Reading a nanobody interface against the protein DRR11_12605

The target today is the UPF0102 protein DRR11_12605 from Gammaproteobacteria, and the binder is a nanobody, a single antibody domain. The chemical problem is a site with two characters. Its middle is greasy, built from small and medium side chains on helices and strands. Around that lie basic residues, arginines and a lysine, plus a loose tail at the chain's end. A binder has to fill the greasy part snugly and answer the positive charge. Everything here, structures and outcomes alike, is computed by modelling the complex and judging its interface; nothing is measured.

The target sequence: MAGNATRQLARRRGHKAELEALKYLKANGLTPVARNFRCRFGEVDHIMCDGNCLVFVEVRYRASSRFVSAAASVDRHKQRKLVQTAASFLSQHAEYRNHNVRFDVLAFDKAPDRQCELQWIKDAFRP
The starting nanobody: QVQLVESGGGLVQTGGSLRLSCAASGRTSSLVSMGWFRQAPGKEREFVSSIVLLFDFEFYANSVKGRFTISRDNAKNTVYLQMNSLKAEDTAVYYCAAEDYNSGGDDGDDDYTYWGQGTQVTVSS

The two are predicted to dock like this:
């Protein structure tokens, strides 16, 4: 099992991944709406606007992609909680009621001895 | 505040089909999700399927994916579970459940706020 220092480093890398995701999304033309929105159902890392689309972004970071990629790690339970969190956000923000809604994953996978690989999976929760 | 009434259960042969219905009444505008759970004798209640009402986002347990379909009729506040290719292991009491925007368990809790009385589904060979 990883020690406390290793767990703290993983948390810092996750936080850095969220910040890098924000930079990447802005560079690709999305405008920020909210960060770390939380409600009783859960939390979403970034809420962005892409034209008339409100985009709910889950940021995933894996120190190793040897077993499961960061994109594949958003399981059904987590997906459901994110969709419910988005519904809660819209119930509180009528100004977005006519926006289309999309759920994206921004995945940072680190291969051994390699740079972090970035994958932006648009509309990631639809089968 | 919200009442859920299930119907459509019964006895069916392996490979057959049933359609369950769940009618919601009361303050249905407060609901974020509706769904189905099931409990076989001696087992814990398990998730089957749910739908997030605002987006019509559907979720399925792996054991039923491809065989069961959740749907709803907005005009009637009714959610359906179409169960096809039924197997003996699908035998259970099926419960309709609903989550409220403002109530439920602790933060991050998956417990649904409202529950129906259940309807028996029995699959025989």
């Amino acid at each position: 099992m990883a020690g406390n220092a290793t767990r703290q480093l993983a948390r810092r890398r996750g936080h850095k991944a969220e910040l890098e995701a924000l930079k990447y999304l802005k560079a690709n033309g999305l405008t920020p709406v909210a960060r770390n929105f939380r409600c009783r159902f859960g939390e979403v890392d970034h809420i962005m606007c892409d034209g008339n689309c409100l985009v709910f972004v889950e940021v995933r970071y894996r120190a190793s992609s040897r077993f499961v990629s960061a994109a594949a790690s958003v399981d059904r339970h987590k997906q459901r909680k994110l969709v419910q969190t988005a519904a809660s956000f819209l119930s509180q923000h009528a100004e977005y009621r006519n926006h289309n809604v999309r759920f994206d994953v921004l995945a940072f996978d680190k291969a051994p001895d390699r740079q972090c690989e970035l994958q932006w999976i648009k509309d990631a929760f639809r089968p | 505040q919200v009442q859920l009434v299930e119907s459509g259960g019964g006895l069916v042969q392996t490979g057959g089909s049933l359609r369950l219905s769940c009618a919601a009444s009361g303050r249905t505008s407060s609901l974020v999700s509706m769904g189905w759970f099931r409990q076989a004798p001696g087992k814990e209640r398990e998730f089957v399927s749910s739908i997030v009402l605002l987006f019509d986002f559907e979720f399925y347990a792996n054991s039923v994916k491809g065989r069961f379909t959740i749907s709803r009729d907005n005009a009637k506040n009714t959610v359906y579970l179409q169960m096809n290719s039924l197997k003996a292991e699908d035998t259970a009491v099926y419960y309709c459940a609903a989550e409220d925007y403002n109530s439920g368990g602790d933060d991050g809790d998956d417990d649904y706020t409202y529950w129906g009385q259940g309807t028996q589904v029995t699959v025989s060979s």

Residues are numbered sequentially along each chain, not by an antibody scheme. On the target, the greasy middle includes Val83, Ala86, Ala87, Leu90, Val101 and Phe103. Arg40, Arg76, Arg80 and Lys81 supply charge, and Phe125, Arg126 and Pro127 form the tail. In the starting binder, the second loop (CDR2) sends Val52, Leu54, Phe55, Phe57 and Phe59 into the greasy region. The third loop (CDR3) brings Glu99, which pairs with target Arg80 and hydrogen-bonds to Gln84, and Tyr101, which lies against Ala87, Ser88 and Ser91. Val32 and Ser33, in the first loop (CDR1), meet Phe41 and Gln84.

Consider F57W together with S103G. Relative to the starting design, the predicted affinity of this binder for the target is raised. Position 57 is in CDR2, where Phe57 already touches Val83, Phe103, Phe125 and Arg126; Trp57 keeps all of these and adds Pro127. In CDR3, Ser103 gives up a backbone hydrogen bond to Arg40 on becoming glycine. Elsewhere, Tyr60 and Asp109 lose backbone hydrogen bonds, and Asp110 loses its salt bridge with Arg80. The larger aromatic surface may outweigh those losses, but the substitutions come as a pair, so neither earns sole credit. Both carry forward in the new running best.

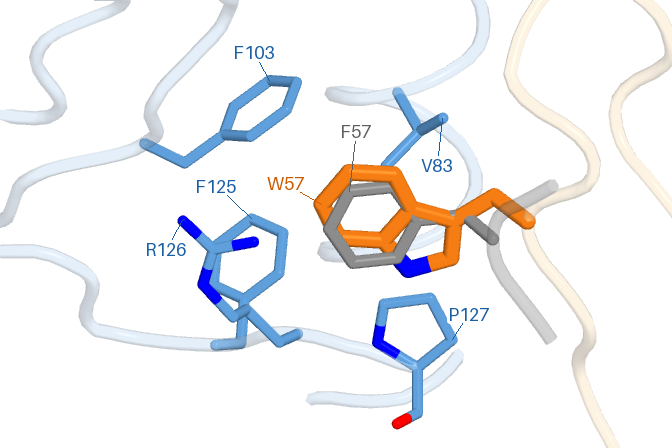
Close-up of F57W, with the old side chain in gray, the new one in orange and target residues Val83, Phe103, Phe125, Arg126 and Pro127 in blue. These views use one predicted model apiece and draw its polar contacts as dashes; only those that persist from model to model count as bonds in the text.

The D100A mutant, changed in CDR3, should bind the target far less avidly than the running best. Asp100 hydrogen-bonds to target Arg40 through its backbone, and the model no longer places Ala100 reliably. Alanine still has a backbone, so the lost contact alone doesn't explain the drop. Removing a negative charge near a basic arginine may contribute. Asp100 stays.

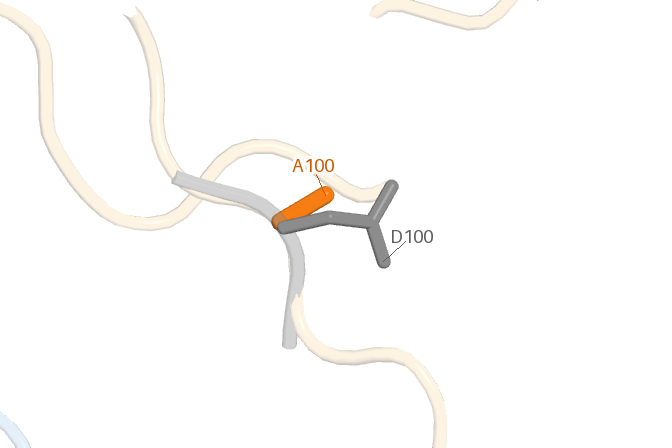
Close-up of D100A, the variant laid onto the earlier design's pose, with no target residue close enough to be drawn.

So here's the deal with the E99I variant: it is predicted to bind the target much worse. In the running best, Glu99 in CDR3 lies against Phe41, forms a salt bridge with Arg80 and hydrogen-bonds to Gln84. Ile99 keeps only the Phe41 contact. Phe47 now touches Arg80 and Gly103 gains a backbone hydrogen bond to Arg40, while Trp57 loses Phe125 and Tyr101 loses Ala87. The likely reason is that isoleucine can't replace the charge and polarity of glutamate. Glu99 stays.

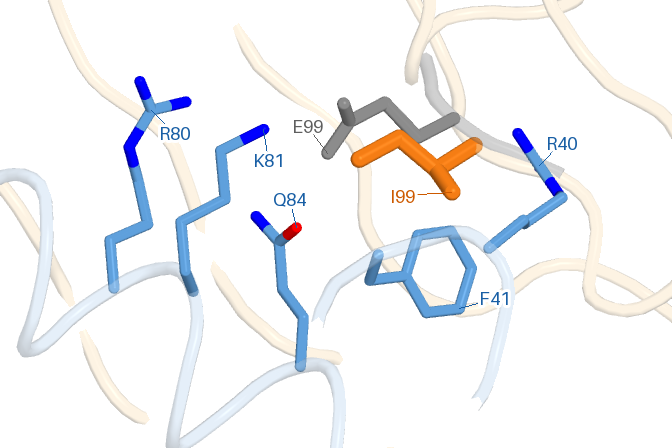
Close-up of E99I with target residues Arg40, Phe41, Arg80, Lys81 and Gln84.

For the variant joining V52P in CDR2 with D111T in CDR3, the predicted strength of binding shrinks sharply. Val52 sits against target Val83, whereas Asp111 comes only loosely near Arg40. Neither replacement gets a dependable position in the model. Proline restricts the backbone, which could disturb CDR2, and threonine removes a negative charge, but this pair can't tell us which matters more. The running best is unchanged.

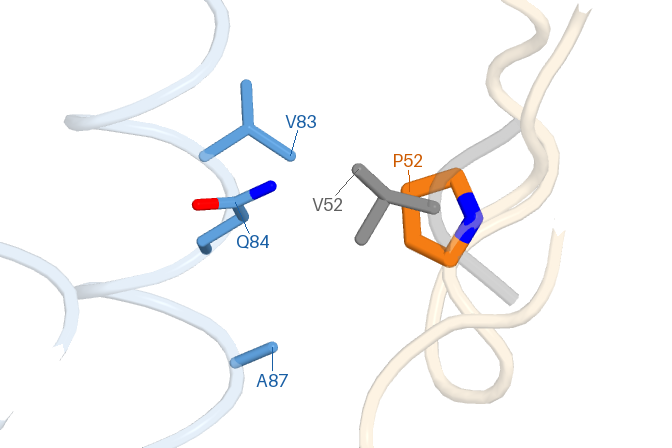
Close-up of V52P with target residues Val83, Gln84 and Ala87.

Consider V32I, a substitution in CDR1. Relative to the running best, the predicted affinity of this binder for the target is greatly lowered. Val32 rests on target Phe41; Ile32 is just slightly larger and equally greasy, yet its placement is unreliable. Perhaps there is little spare room here, though the contacts don't establish that. Valine remains.

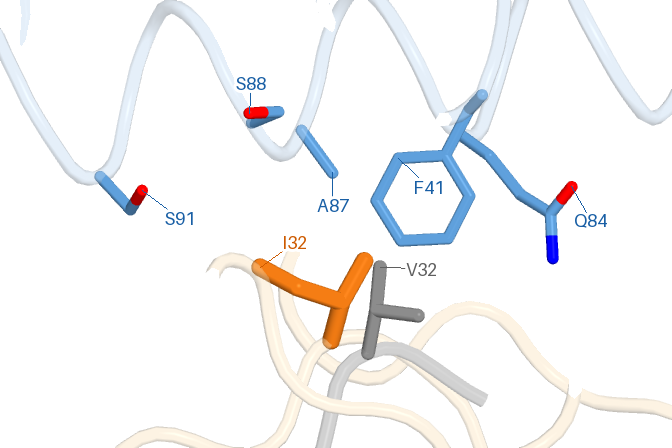
Close-up of V32I with target residues Phe41, Gln84, Ala87, Ser88 and Ser91.

The V52Q mutant should bind the target far less avidly than the running best. This time position 52 changes alone. Val52 offers a compact greasy side chain to Val83, while Gln52 is longer and polar, and the model can't place it with confidence. A polar group facing a greasy neighbor is a plausible cause. Val52 is kept.

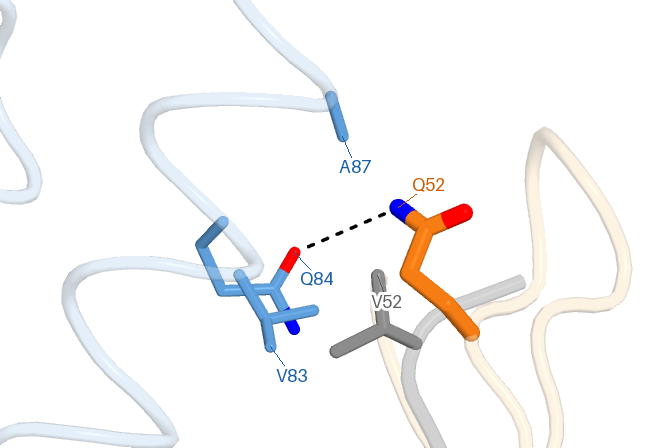
Close-up of V52Q with target residues Val83, Gln84 and Ala87.

So here's the deal with the N102D variant: it is predicted to bind the target much worse. Asn102 in CDR3 makes only a marginal contact with target Arg40, and so does Asp102. On charge alone, one might expect an acid beside an arginine to help. The contacts don't explain why it doesn't, and I'd rather leave that open. Asn102 stays in the running best.

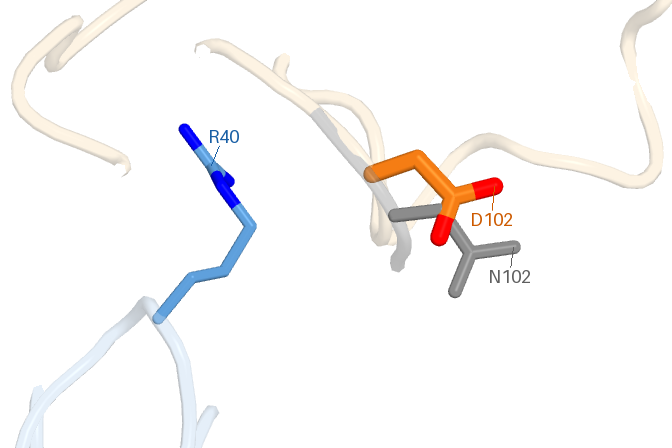
Close-up of N102D with target residue Arg40.

For the variant combining E58K in CDR2 with Y101N in CDR3, the predicted strength of binding shrinks sharply. Glu58 makes little contact with Pro127, but Tyr101 lies across Ala87, Ser88 and Ser91. Neither Lys58 nor Asn101 is placed reliably. Losing the aromatic ring at 101 is a reasonable suspect, and so is adding positive charge near a basic site; the pair doesn't separate them. Neither substitution is kept.

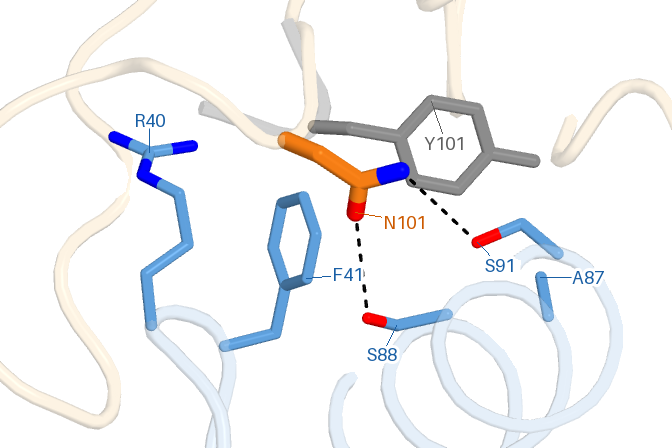
Close-up of Y101N with target residues Arg40, Phe41, Ala87, Ser88 and Ser91.

Consider F55L, in the middle of CDR2. Relative to the running best, the predicted affinity of this binder for the target is raised. Phe55 touches Val83, Ala86, Ala87, Leu90 and Val101, whereas Leu55 keeps just Ala87 and Val101. Val32 picks up Gln84, and Glu99 lets go of Phe41. A contact list alone would not predict this gain. A smaller greasy side chain may simply fit better among these neighbors. Leu55 joins the running best.

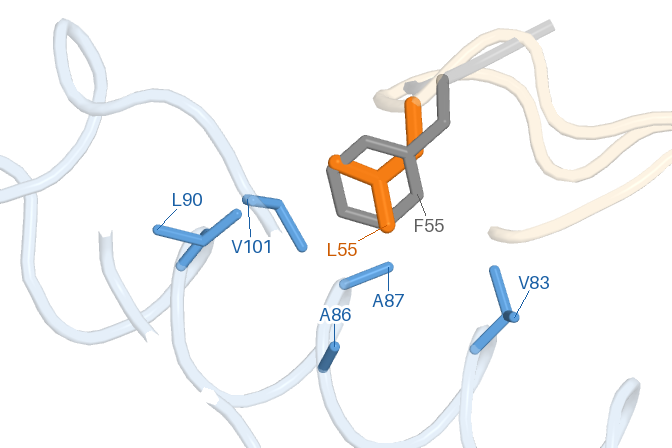
Close-up of F55L with target residues Val83, Ala86, Ala87, Leu90 and Val101.

The mutant with S33L in CDR1 and L54I in CDR2 should bind the target far less avidly than the running best. Ser33 hydrogen-bonds to target Gln84, and Leu54 packs against Ala87 and Leu90. Neither new side chain has a trustworthy position. Leucine at 33 can't make the serine's side-chain hydrogen bond, while isoleucine at 54 is still greasy but differently shaped. The first looks like the bigger chemical change, but the test leaves the blame shared. Ser33 and Leu54 both stay.

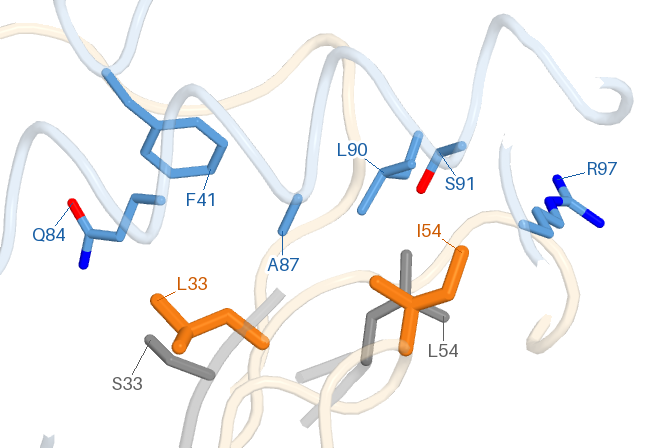
Close-up of L54I and S33L with target residues Phe41, Gln84, Ala87, Leu90, Ser91 and Arg97.

So here's the deal with the Y101F variant: it is predicted to bind the target about the same. Phe101 holds on to Ser88 and Ser91, gives up Ala87 and gains a backbone hydrogen bond to Arg40. The substitution removes only the tyrosine's hydroxyl, so the ring probably does most of the work at this position. With no clear gain, Tyr101 stays in the running best.

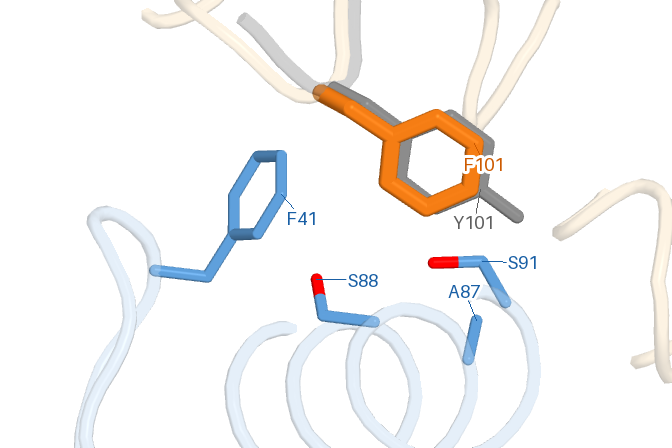
Close-up of Y101F with target residues Phe41, Ala87, Ser88 and Ser91.

For the variant pairing L55F with Y101L, the predicted strength of binding shrinks sharply. The first substitution restores the earlier phenylalanine in CDR2; the second replaces the CDR3 ring with a greasy but non-aromatic chain. Leu55 had touched Ala87 and Val101, and Tyr101 had covered Ala87, Ser88 and Ser91, but neither replacement is placed with confidence. Phe55 was already the weaker choice in its own comparison, and loss of the ring may add to the harm. The running best stands.

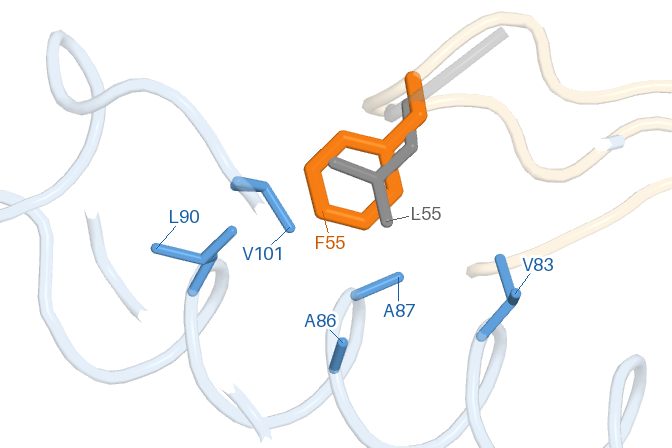
Close-up of L55F with target residues Val83, Ala86, Ala87, Leu90 and Val101.

Consider E58P, at the edge of CDR2. Relative to the running best, the predicted affinity of this binder for the target is raised. Glu58 has no lasting contact with the target, while Pro58 rests against Pro127 in the tail. Tyr101 also gains a backbone hydrogen bond to Arg40. A plausible reading is that a compact, greasy residue suits a proline neighbor better than a charged one does. Pro58 is carried forward.

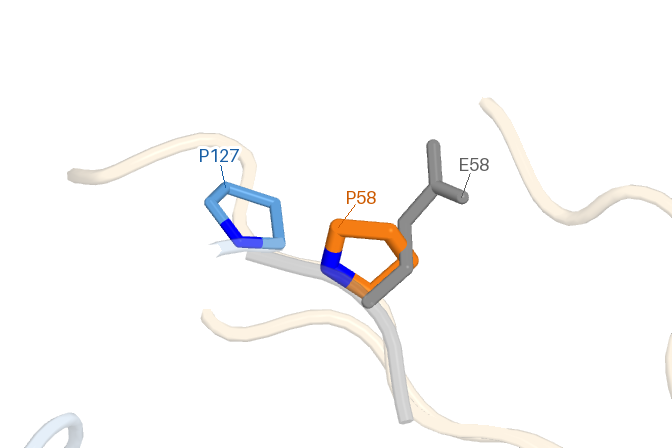
Close-up of E58P with target residue Pro127.

The L54F mutant should bind the target less avidly than the running best. Leu54 in CDR2 packs on Ala87, Leu90 and Ser91. Phe54 keeps Leu90 and Ser91 and reaches Arg97, but it loses Ala87, and neighboring Leu55 loses Ala86. The bulkier ring may be a poorer fit beside the small alanines. Leu54 stays.

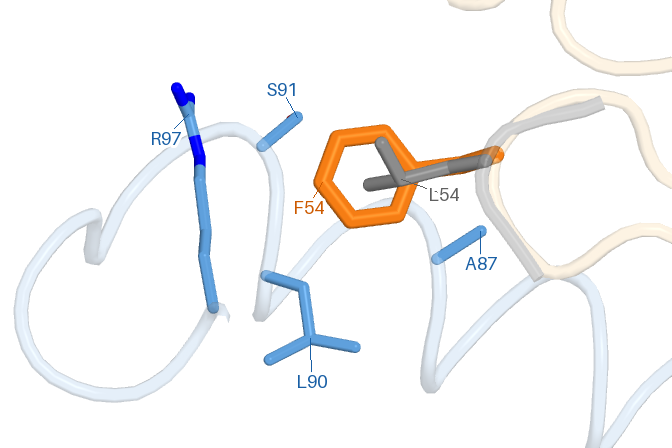
Close-up of L54F with target residues Ala87, Leu90, Ser91 and Arg97.

So here's the deal with the variant carrying L55F and W57Y, both in CDR2: it is predicted to bind the target much worse. Phe55 keeps all of Leu55's contacts and adds Val83. Tyr57 keeps Val83, Phe103, Phe125 and Pro127, drops Arg126, and gains a side-chain hydrogen bond to the backbone of Phe125. On paper that looks respectable, so the contacts don't account for so large a fall. Tyrosine's smaller ring system may matter, but the pair can't prove it. Leu55 and Trp57 remain.

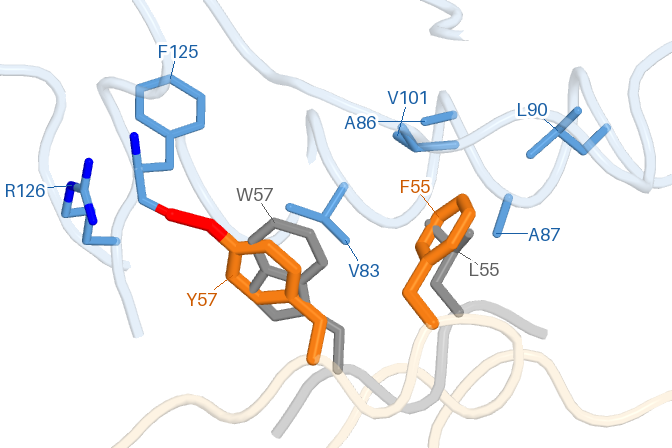
Close-up of W57Y and L55F with target residues Val83, Ala86, Ala87, Leu90, Val101, Phe125 and Arg126.

For the variant with V52W in CDR2 and D110Q in CDR3, the predicted strength of binding shrinks sharply. Val52 touches Val83, while Asp110 has no steady contact in the running best. Neither Trp52 nor Gln110 gets a reliable position. Tryptophan is far bulkier than valine, so crowding is a fair guess, though the loss of charge at 110 is not ruled out. Both original residues stay.

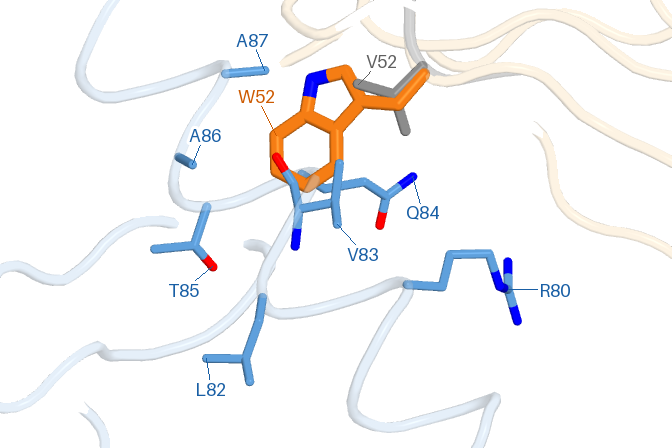
Close-up of V52W, the variant laid onto the earlier design's pose, with target residues Arg80, Leu82, Val83, Gln84, Thr85, Ala86 and Ala87.

The overall best is therefore the design carrying F55L, F57W, E58P and S103G, and it is predicted to bind far better than the starting nanobody. In its modelled complex, Glu99 pairs with Arg40 while keeping Phe41 and Gln84, and Asp111 forms a salt bridge with Lys81.

The final nanobody: QVQLVESGGGLVQTGGSLRLSCAASGRTSSLVSMGWFRQAPGKEREFVSSIVLLLDWPFYANSVKGRFTISRDNAKNTVYLQMNSLKAEDTAVYYCAAEDYNGGGDDGDDDYTYWGQGTQVTVSS

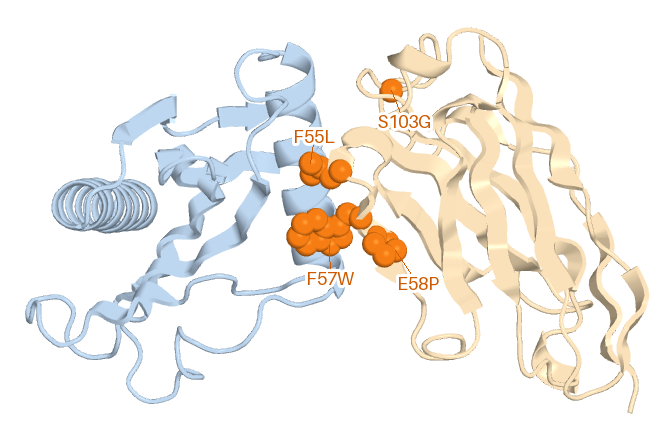
The whole final complex, with the target in pale blue, the binder in pale orange and the side chains that differ from the start as orange spheres.

So what does this target want from a binder? In CDR2, the predictions favor modest greasy side chains at the center: valine at 52, and leucine rather than phenylalanine at both 54 and 55. Position 52 tolerates no tested replacement, though only glutamine was tried there alone. At 57, they favor a broad aromatic, with tryptophan in the best design, although its gain arrived alongside S103G. At 58, proline suits the target's tail better than glutamate.

In CDR3, keep glutamate at 99 for its charge and its bond to Gln84, and keep Asp100 and Asn102, even though the contacts explain those two poorly. Position 101 calls for an aromatic ring; tyrosine and phenylalanine are predicted to serve about equally, while asparagine and leucine appeared only in poor pairs. In CDR1, valine at 32 is favored over isoleucine, and serine at 33 is worth keeping for its bond to Gln84, with the caveat that its replacement was tested only in a pair.

What to avoid, then, is extra bulk against the small helix residues, polar groups facing Val83, and the loss of acidic charge at 99. And don't simply count contacts: leucine at 55 touched less of the target than phenylalanine when it was introduced, and was still predicted to bind better.